Student: What are the two sequences?

Tutor: The target is a DUF5615 domain-containing protein from Anaerolinea sp.: MFGVYFDEDSGHHAVVGAARRAGFQCLTTKEAGRRRRPDTEQLEFATEAGLVVYTCNAGDYGRLDKFWSAEGRIHAGIIVLTDQRAPVGVQLRALQNLAASVSAEEMRGRLVFLLNWA

The starting design is a 72-residue minibinder: QSLAELRRAYNRFRDTYAEVLRAYENFKRDYEQTPGEEGGISPEEYQRQAEDFVELLEDYSELILRSARLLQ

Backbone model:
Amino acid sequence: MFGVYFDEDSGHHAVVGAARRAGFQCLTTKEAGRRRRPDTEQLEFATEAGLVVYTCNAGDYGRLDKFWSAEGRIHAGIIVLTDQRAPVGVQLRALQNLAASVSAEEMRGRLVFLLNWA
Amino acid sequence: QSLAELRRAYNRFRDTYAEVLRAYENFKRDYEQTPGEEGGISPEEYQRQAEDFVELLEDYSELILRSARLLQ
């Protein structure tokens, strides 16, 4: 089961707690001491830690995925949440469905939209 | 690098394209059902986010085509 690195977006607190109770390894940018670091550094750190990035910023992380792909670099995976208003239970169910279908190894280099898995 | 690595990258790009397309279809459907005046996003915000989806689709289309040419 893959672990998750939550980016600096406010409003992740309840989903982080729910994911931890469900057995996901979770780390936030605050816990890692990496608040306000550029997204490229966040993806590098998450990759070194073997953690899938969880973000609301489709544009920035989509461009990063394209850039890494062009350089032949493989990250640990990116999960995009497009609707920050999605209930915590919906987000957790989608995470659990994704993890049931996709291993940590299979998440490598992938970008997925979380709510496609709800 | 190797042919196997290139084929795996090609498959990832196709998978991501499908993810973006499905997310975009859902985004359009949700907007049509909940316009801004009813608690949804504004037309300006809709257009901005739609542009992000289109950019992603274009980017992954290019990666797919490039990978396909290299695979022959």

Student: Where do they meet?

Tutor: The binder's first helix lies along a target strand carrying L111, V112 and F113, and reaches N116 and W117. Its second helix faces a target helix carrying G59, G62, D65 and K66. All structures and outcomes here are model-based predictions, untested by experiment. Each candidate edits the best design so far, the incumbent, and is compared with it.

Student: What happens with R22Q and D52E, one in each helix?

Tutor: The pair is predicted to strengthen binding and becomes the incumbent. Q22 still rests against the target's N116 but loses arginine's hydrogen bond to its backbone. E52, a carbon longer than aspartate, gains contact with the target's G59, while the binder's E55 loses its salt bridge to target R63. The extra reach may help, but neither edit is isolated.

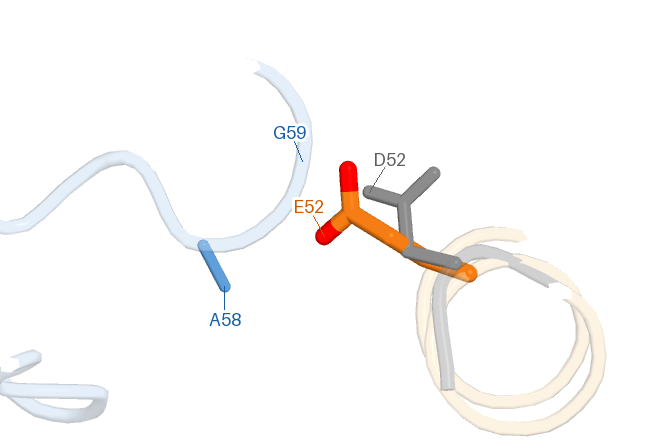
D52E near target A58 and G59, with the old side chain gray, the new one orange and target residues blue. Here and below, any dashes link polar atoms that lie close in one sampled model; only those that persist from model to model count as bonds in the text.

Student: And G39I in the loop, with F53E in helix 2?

Tutor: The calculation strongly disfavors them and cannot place the binder reliably. G39 only grazed the target's R85, while F53 lay against its F113. Replacing an aromatic partner with a charge could be costly, as could stiffening the loop.

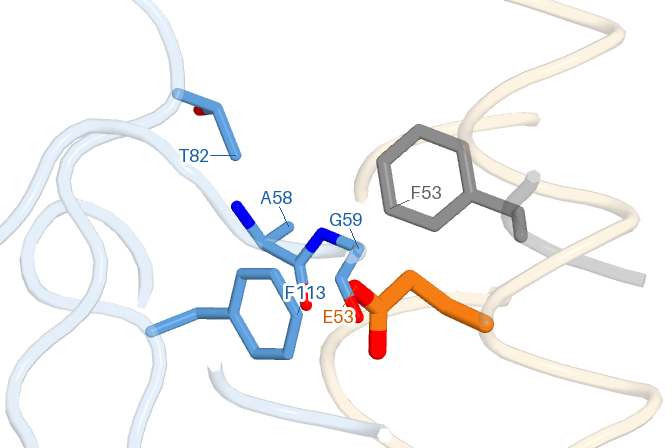
F53E, laid onto the earlier design's pose, near target A58, G59, T82 and F113.

Student: How about V20F with E62D?

Tutor: They are predicted to weaken binding greatly. Valine touched the target's F113; phenylalanine also reaches L111, but the binder's T16 loses its own contact there. D62 gives up a faint contact with target K66. The ring may crowd its neighbor, though the shorter acid could contribute.

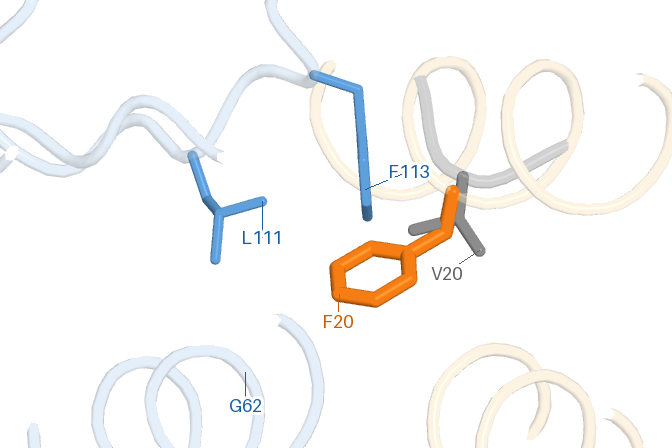
V20F beside target G62, L111 and F113.

Student: What does L70A do, near the end of helix 2?

Tutor: Predicted binding is about the same, so the incumbent stays. Neither leucine nor alanine makes lasting contact with the target here.

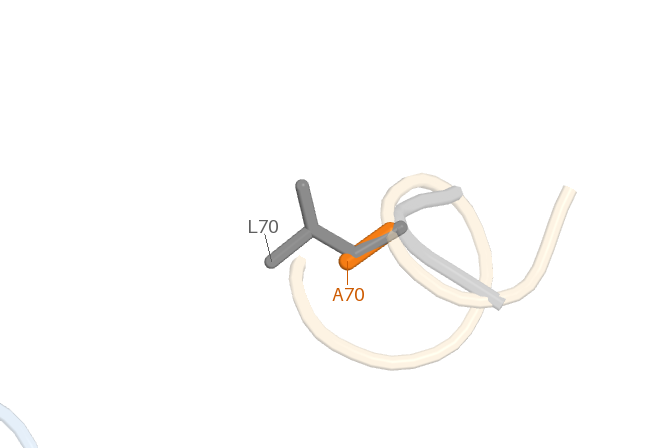
L70A, with no target residue close enough to draw.

Student: And N26R, in helix 1?

Tutor: The calculation is essentially indifferent, and N26 stays. Asparagine hydrogen-bonds to the target's N116; arginine instead leans against L115 and bonds to its backbone, apparently an even trade.

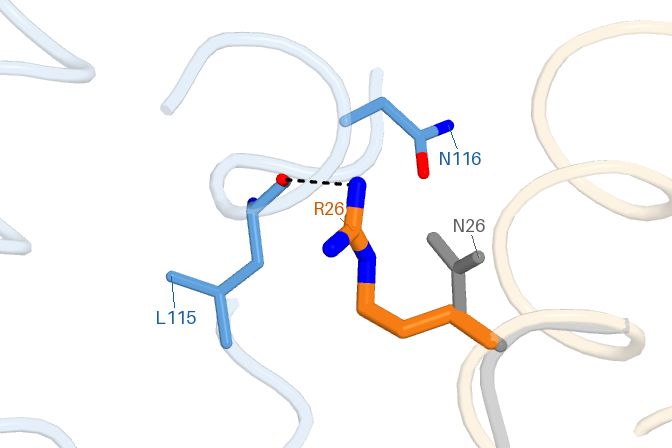
N26R beside target L115 and N116.

Student: What about R12Y and E19H, both in helix 1?

Tutor: They are heavily disfavored by the calculation, with no dependable bound structure. R12 lay against the target's G109 and R110. E19 touched V112 and hydrogen-bonded to N116, W117 and the backbone of F113. Histidine probably cannot reproduce that carboxylate network, but tyrosine may share the blame.

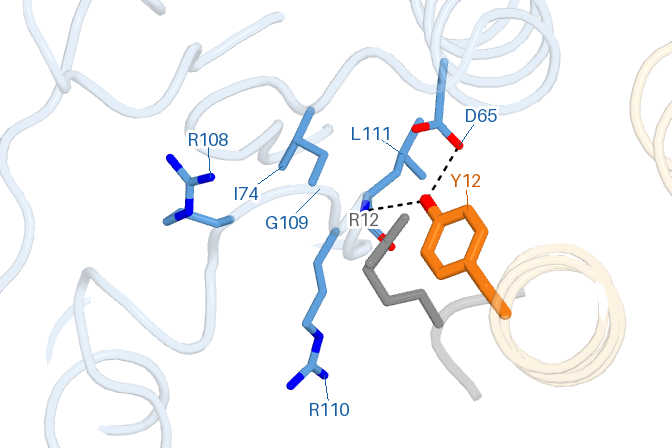
R12Y among target D65, G109, R110 and L111.

Student: Suppose we take E19R with Y60F?

Tutor: Predicted binding weakens sharply, and the binder's placement is uncertain. Arginine puts a hydrogen-bond donor where glutamate offered acceptors, and phenylalanine lacks the hydroxyl that Y60 directed at the target's D65. Either loss could matter.

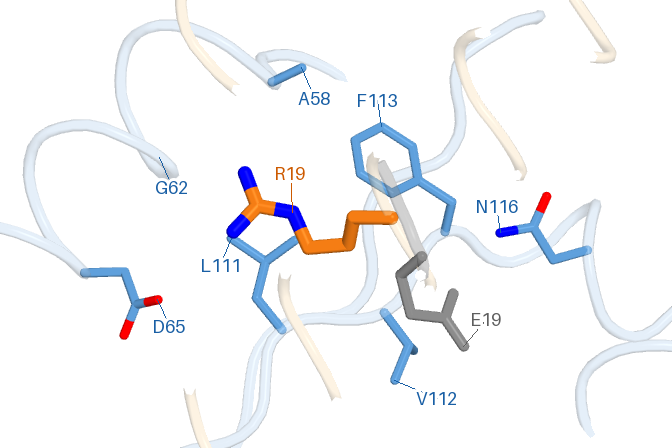
E19R, laid onto the earlier design's pose, near target V112, F113 and N116.

Student: Does Q1M change anything?

Tutor: It is about neutral in the calculation and is not kept. Both residues merely brush the target's G72 from the binder's tip.

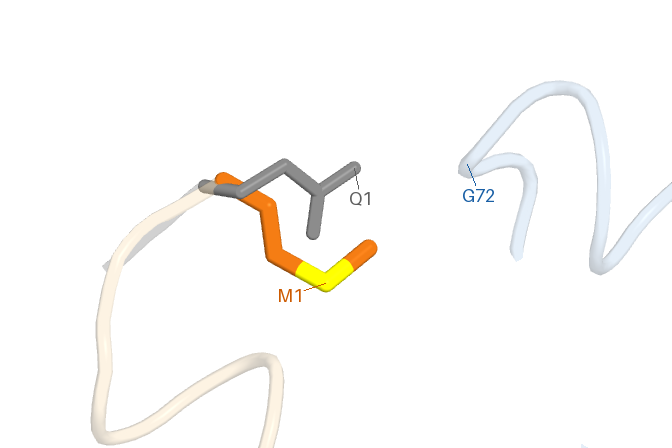
Q1M near target G72.

Student: How do E19I and L63A fare?

Tutor: The calculation disfavors them by a wide margin and finds no reliable complex. Isoleucine's side chain cannot make glutamate's hydrogen bonds. The binder's L63 only skimmed target K66, so I suspect position 19, although trimming leucine could also loosen the binder's fold.

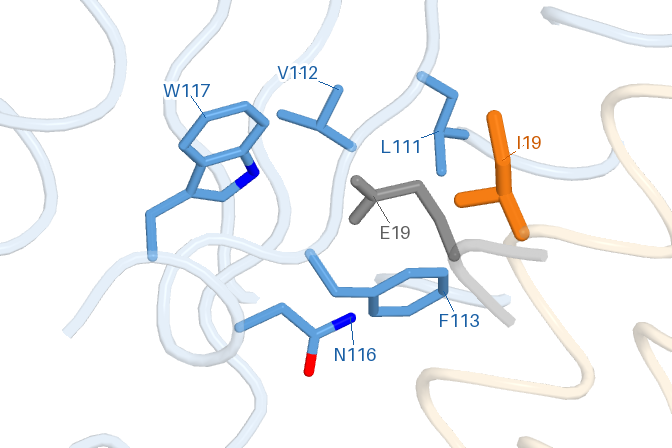
E19I near target V112, F113, N116 and W117.

Student: And D59E with L63F, in helix 2?

Tutor: These are predicted to weaken binding substantially. The binder's D59 formed a salt bridge with target K66, whereas E59 only grazes K66 and R63. F63 brushes the target's S69, and the binder's E52 loses contact with target G59. Keeping the charge does not keep the bridge, perhaps because of the added length or the nearby ring.

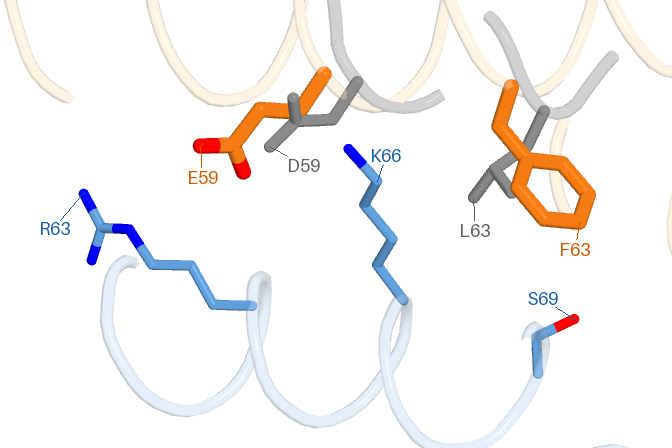
D59E and L63F facing target R63, K66 and S69.

Student: What about L56I, in the same helix?

Tutor: It is strongly disfavored by the calculation. Both isomers sit against the target's G62, and the binder's E19 even gains contacts, so the contacts don't explain it. Isoleucine branches nearer the backbone and may fit less well.

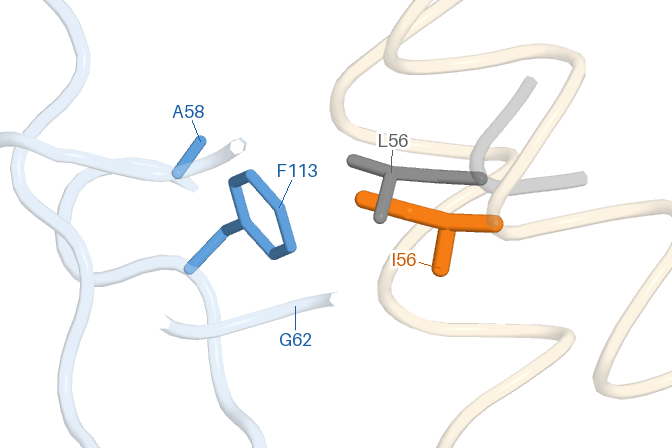
L56I near target A58, G62 and F113.

Student: And E19Y together with E52K?

Tutor: Modelled binding is much weaker, with no trustworthy arrangement of the chains. A bulky ring replaces the carboxylate that bonded to the target's F113 backbone, N116 and W117, and the charge reverses beside target G59. Their effects can't be separated.

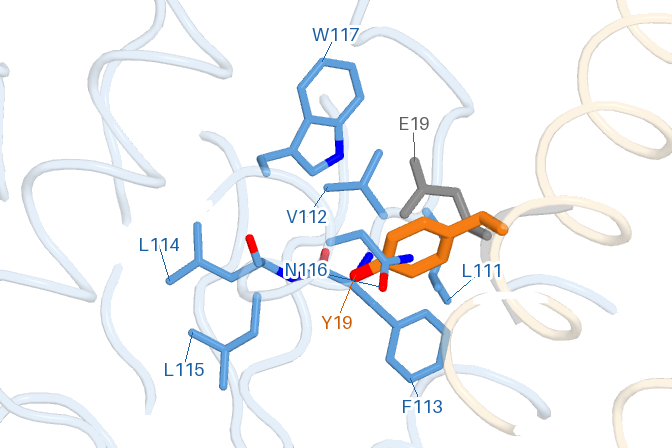
E19Y, laid onto the earlier design's pose, near target F113, N116 and W117.

Student: What if E19R is paired with A23E?

Tutor: That is also predicted to weaken binding severely, leaving the docking unresolved. Alanine fitted against the target's F113, where a larger, charged residue may be unwelcome. Moving the acid one helical turn along does not make up for replacing E19.

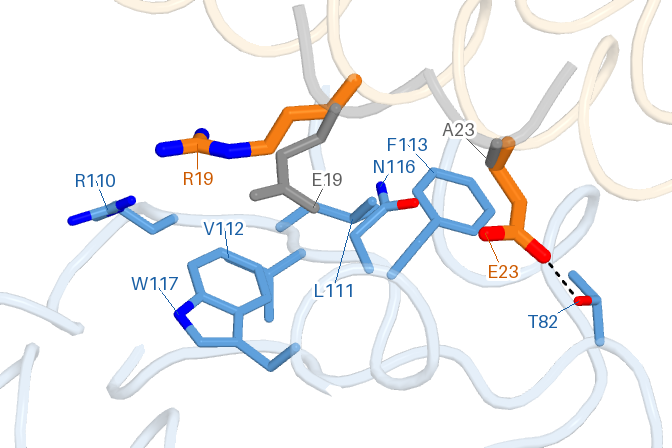
E19R and A23E near target F113, N116 and W117.

Student: How does T16I do, in helix 1?

Tutor: It is favored by the calculation and becomes the incumbent. Both residues contact the target's L111, but swapping a hydroxyl for hydrocarbon plausibly suits that leucine better. The binder's R12 gains a salt bridge to target D65 and a hydrogen bond to S69, and its A23 backbone bonds to target N116. Meanwhile the binder's L56, D59 and Y60 lose some packing, suggesting a shift toward helix 1.

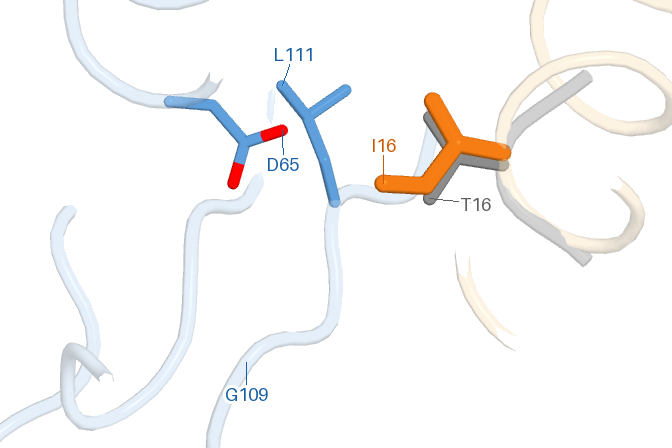
T16I near target D65, G109 and L111.

Student: Then R12K with I16L?

Tutor: The calculation disfavors them strongly. Lysine keeps the salt bridge to target D65 and the bond to G109's backbone, but loses the S69 bond and the packing against G109. Leucine still meets the target's L111. Arginine's broader head group may matter, as may isoleucine's shape.

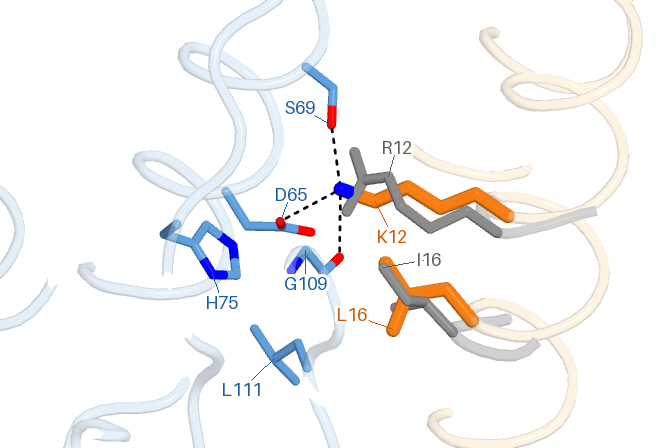
R12K and I16L near target D65, S69, G109 and L111.

Student: What about R12P and A23M?

Tutor: They are predicted to weaken binding drastically, and no convincing complex emerges. Proline cannot make arginine's bonds to target D65, S69 and G109, and it tends to disrupt helices. Methionine may be too large beside the target's F113.

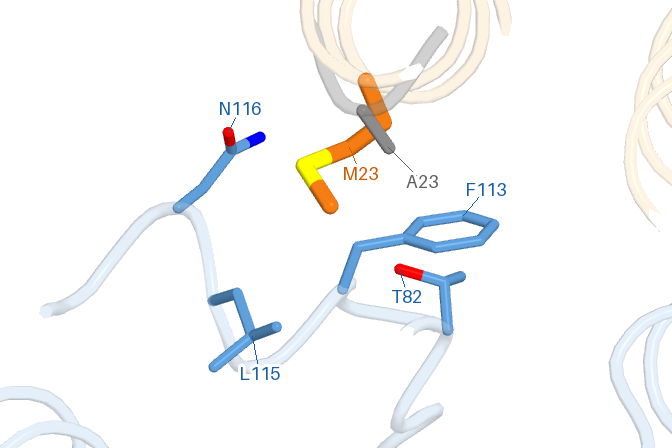
A23M near target T82, F113, L115 and N116.

Student: And L56E?

Tutor: It is disfavored by the calculation, though less severely. Leucine now only lightly touches the target's A58, G62 and F113. Glutamate gains a salt bridge to target K66, but the binder's E52 loses a hydrogen bond to the backbone of target G59. Given isoleucine's result too, leucine's particular shape may be what fits here.

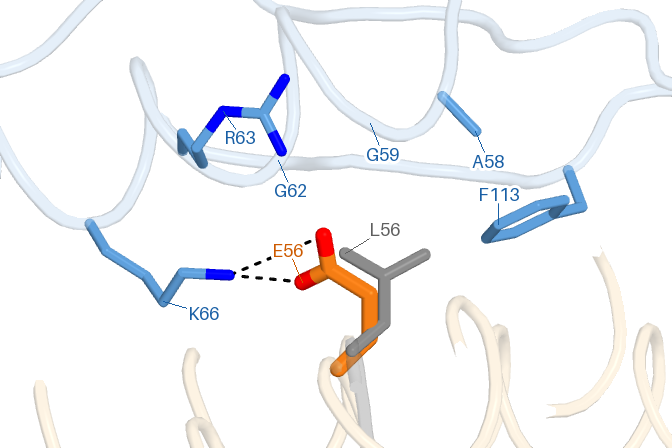
L56E near target G59, G62, K66 and F113.

Student: Which design is best overall?

Tutor: The one carrying T16I, R22Q and D52E. It is predicted to bind far more strongly than the start, and its interface is modelled with confidence.

Its sequence is: QSLAELRRAYNRFRDIYAEVLQAYENFKRDYEQTPGEEGGISPEEYQRQAEEFVELLEDYSELILRSARLLQ

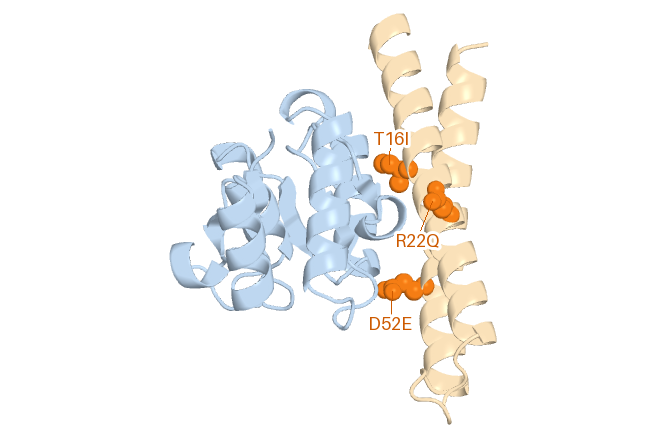
The final complex, target pale blue and binder pale orange, with side chains that differ from the start as orange spheres.

Student: So what does this target want from a binder?

Tutor: On helix 1, the predictions favor isoleucine at 16 against the target's L111, and compact nonpolar residues at 20 and 23 against F113. Around them, they favor arginine at 12 for the target's D65, S69 and G109, and glutamate at 19 for its F113 backbone, N116 and W117. Every candidate replacing E19 fares far worse, though each has a second edit. The binder's F13 meets target S69, and its Q22 and N26 meet N116.

On helix 2, the favored design has glutamate at 52 against target G59, leucine at 56, aspartate at 59 for target K66, and tyrosine at 60 for target D65. Positions 1, 26 and 70 tolerate the edits tried.

The predictions caution against bulk or charge facing the target's F113, and against assuming that similar side chains are interchangeable. Only positions 16 and 56 show a clear effect from a lone edit, so the other preferences are less certain.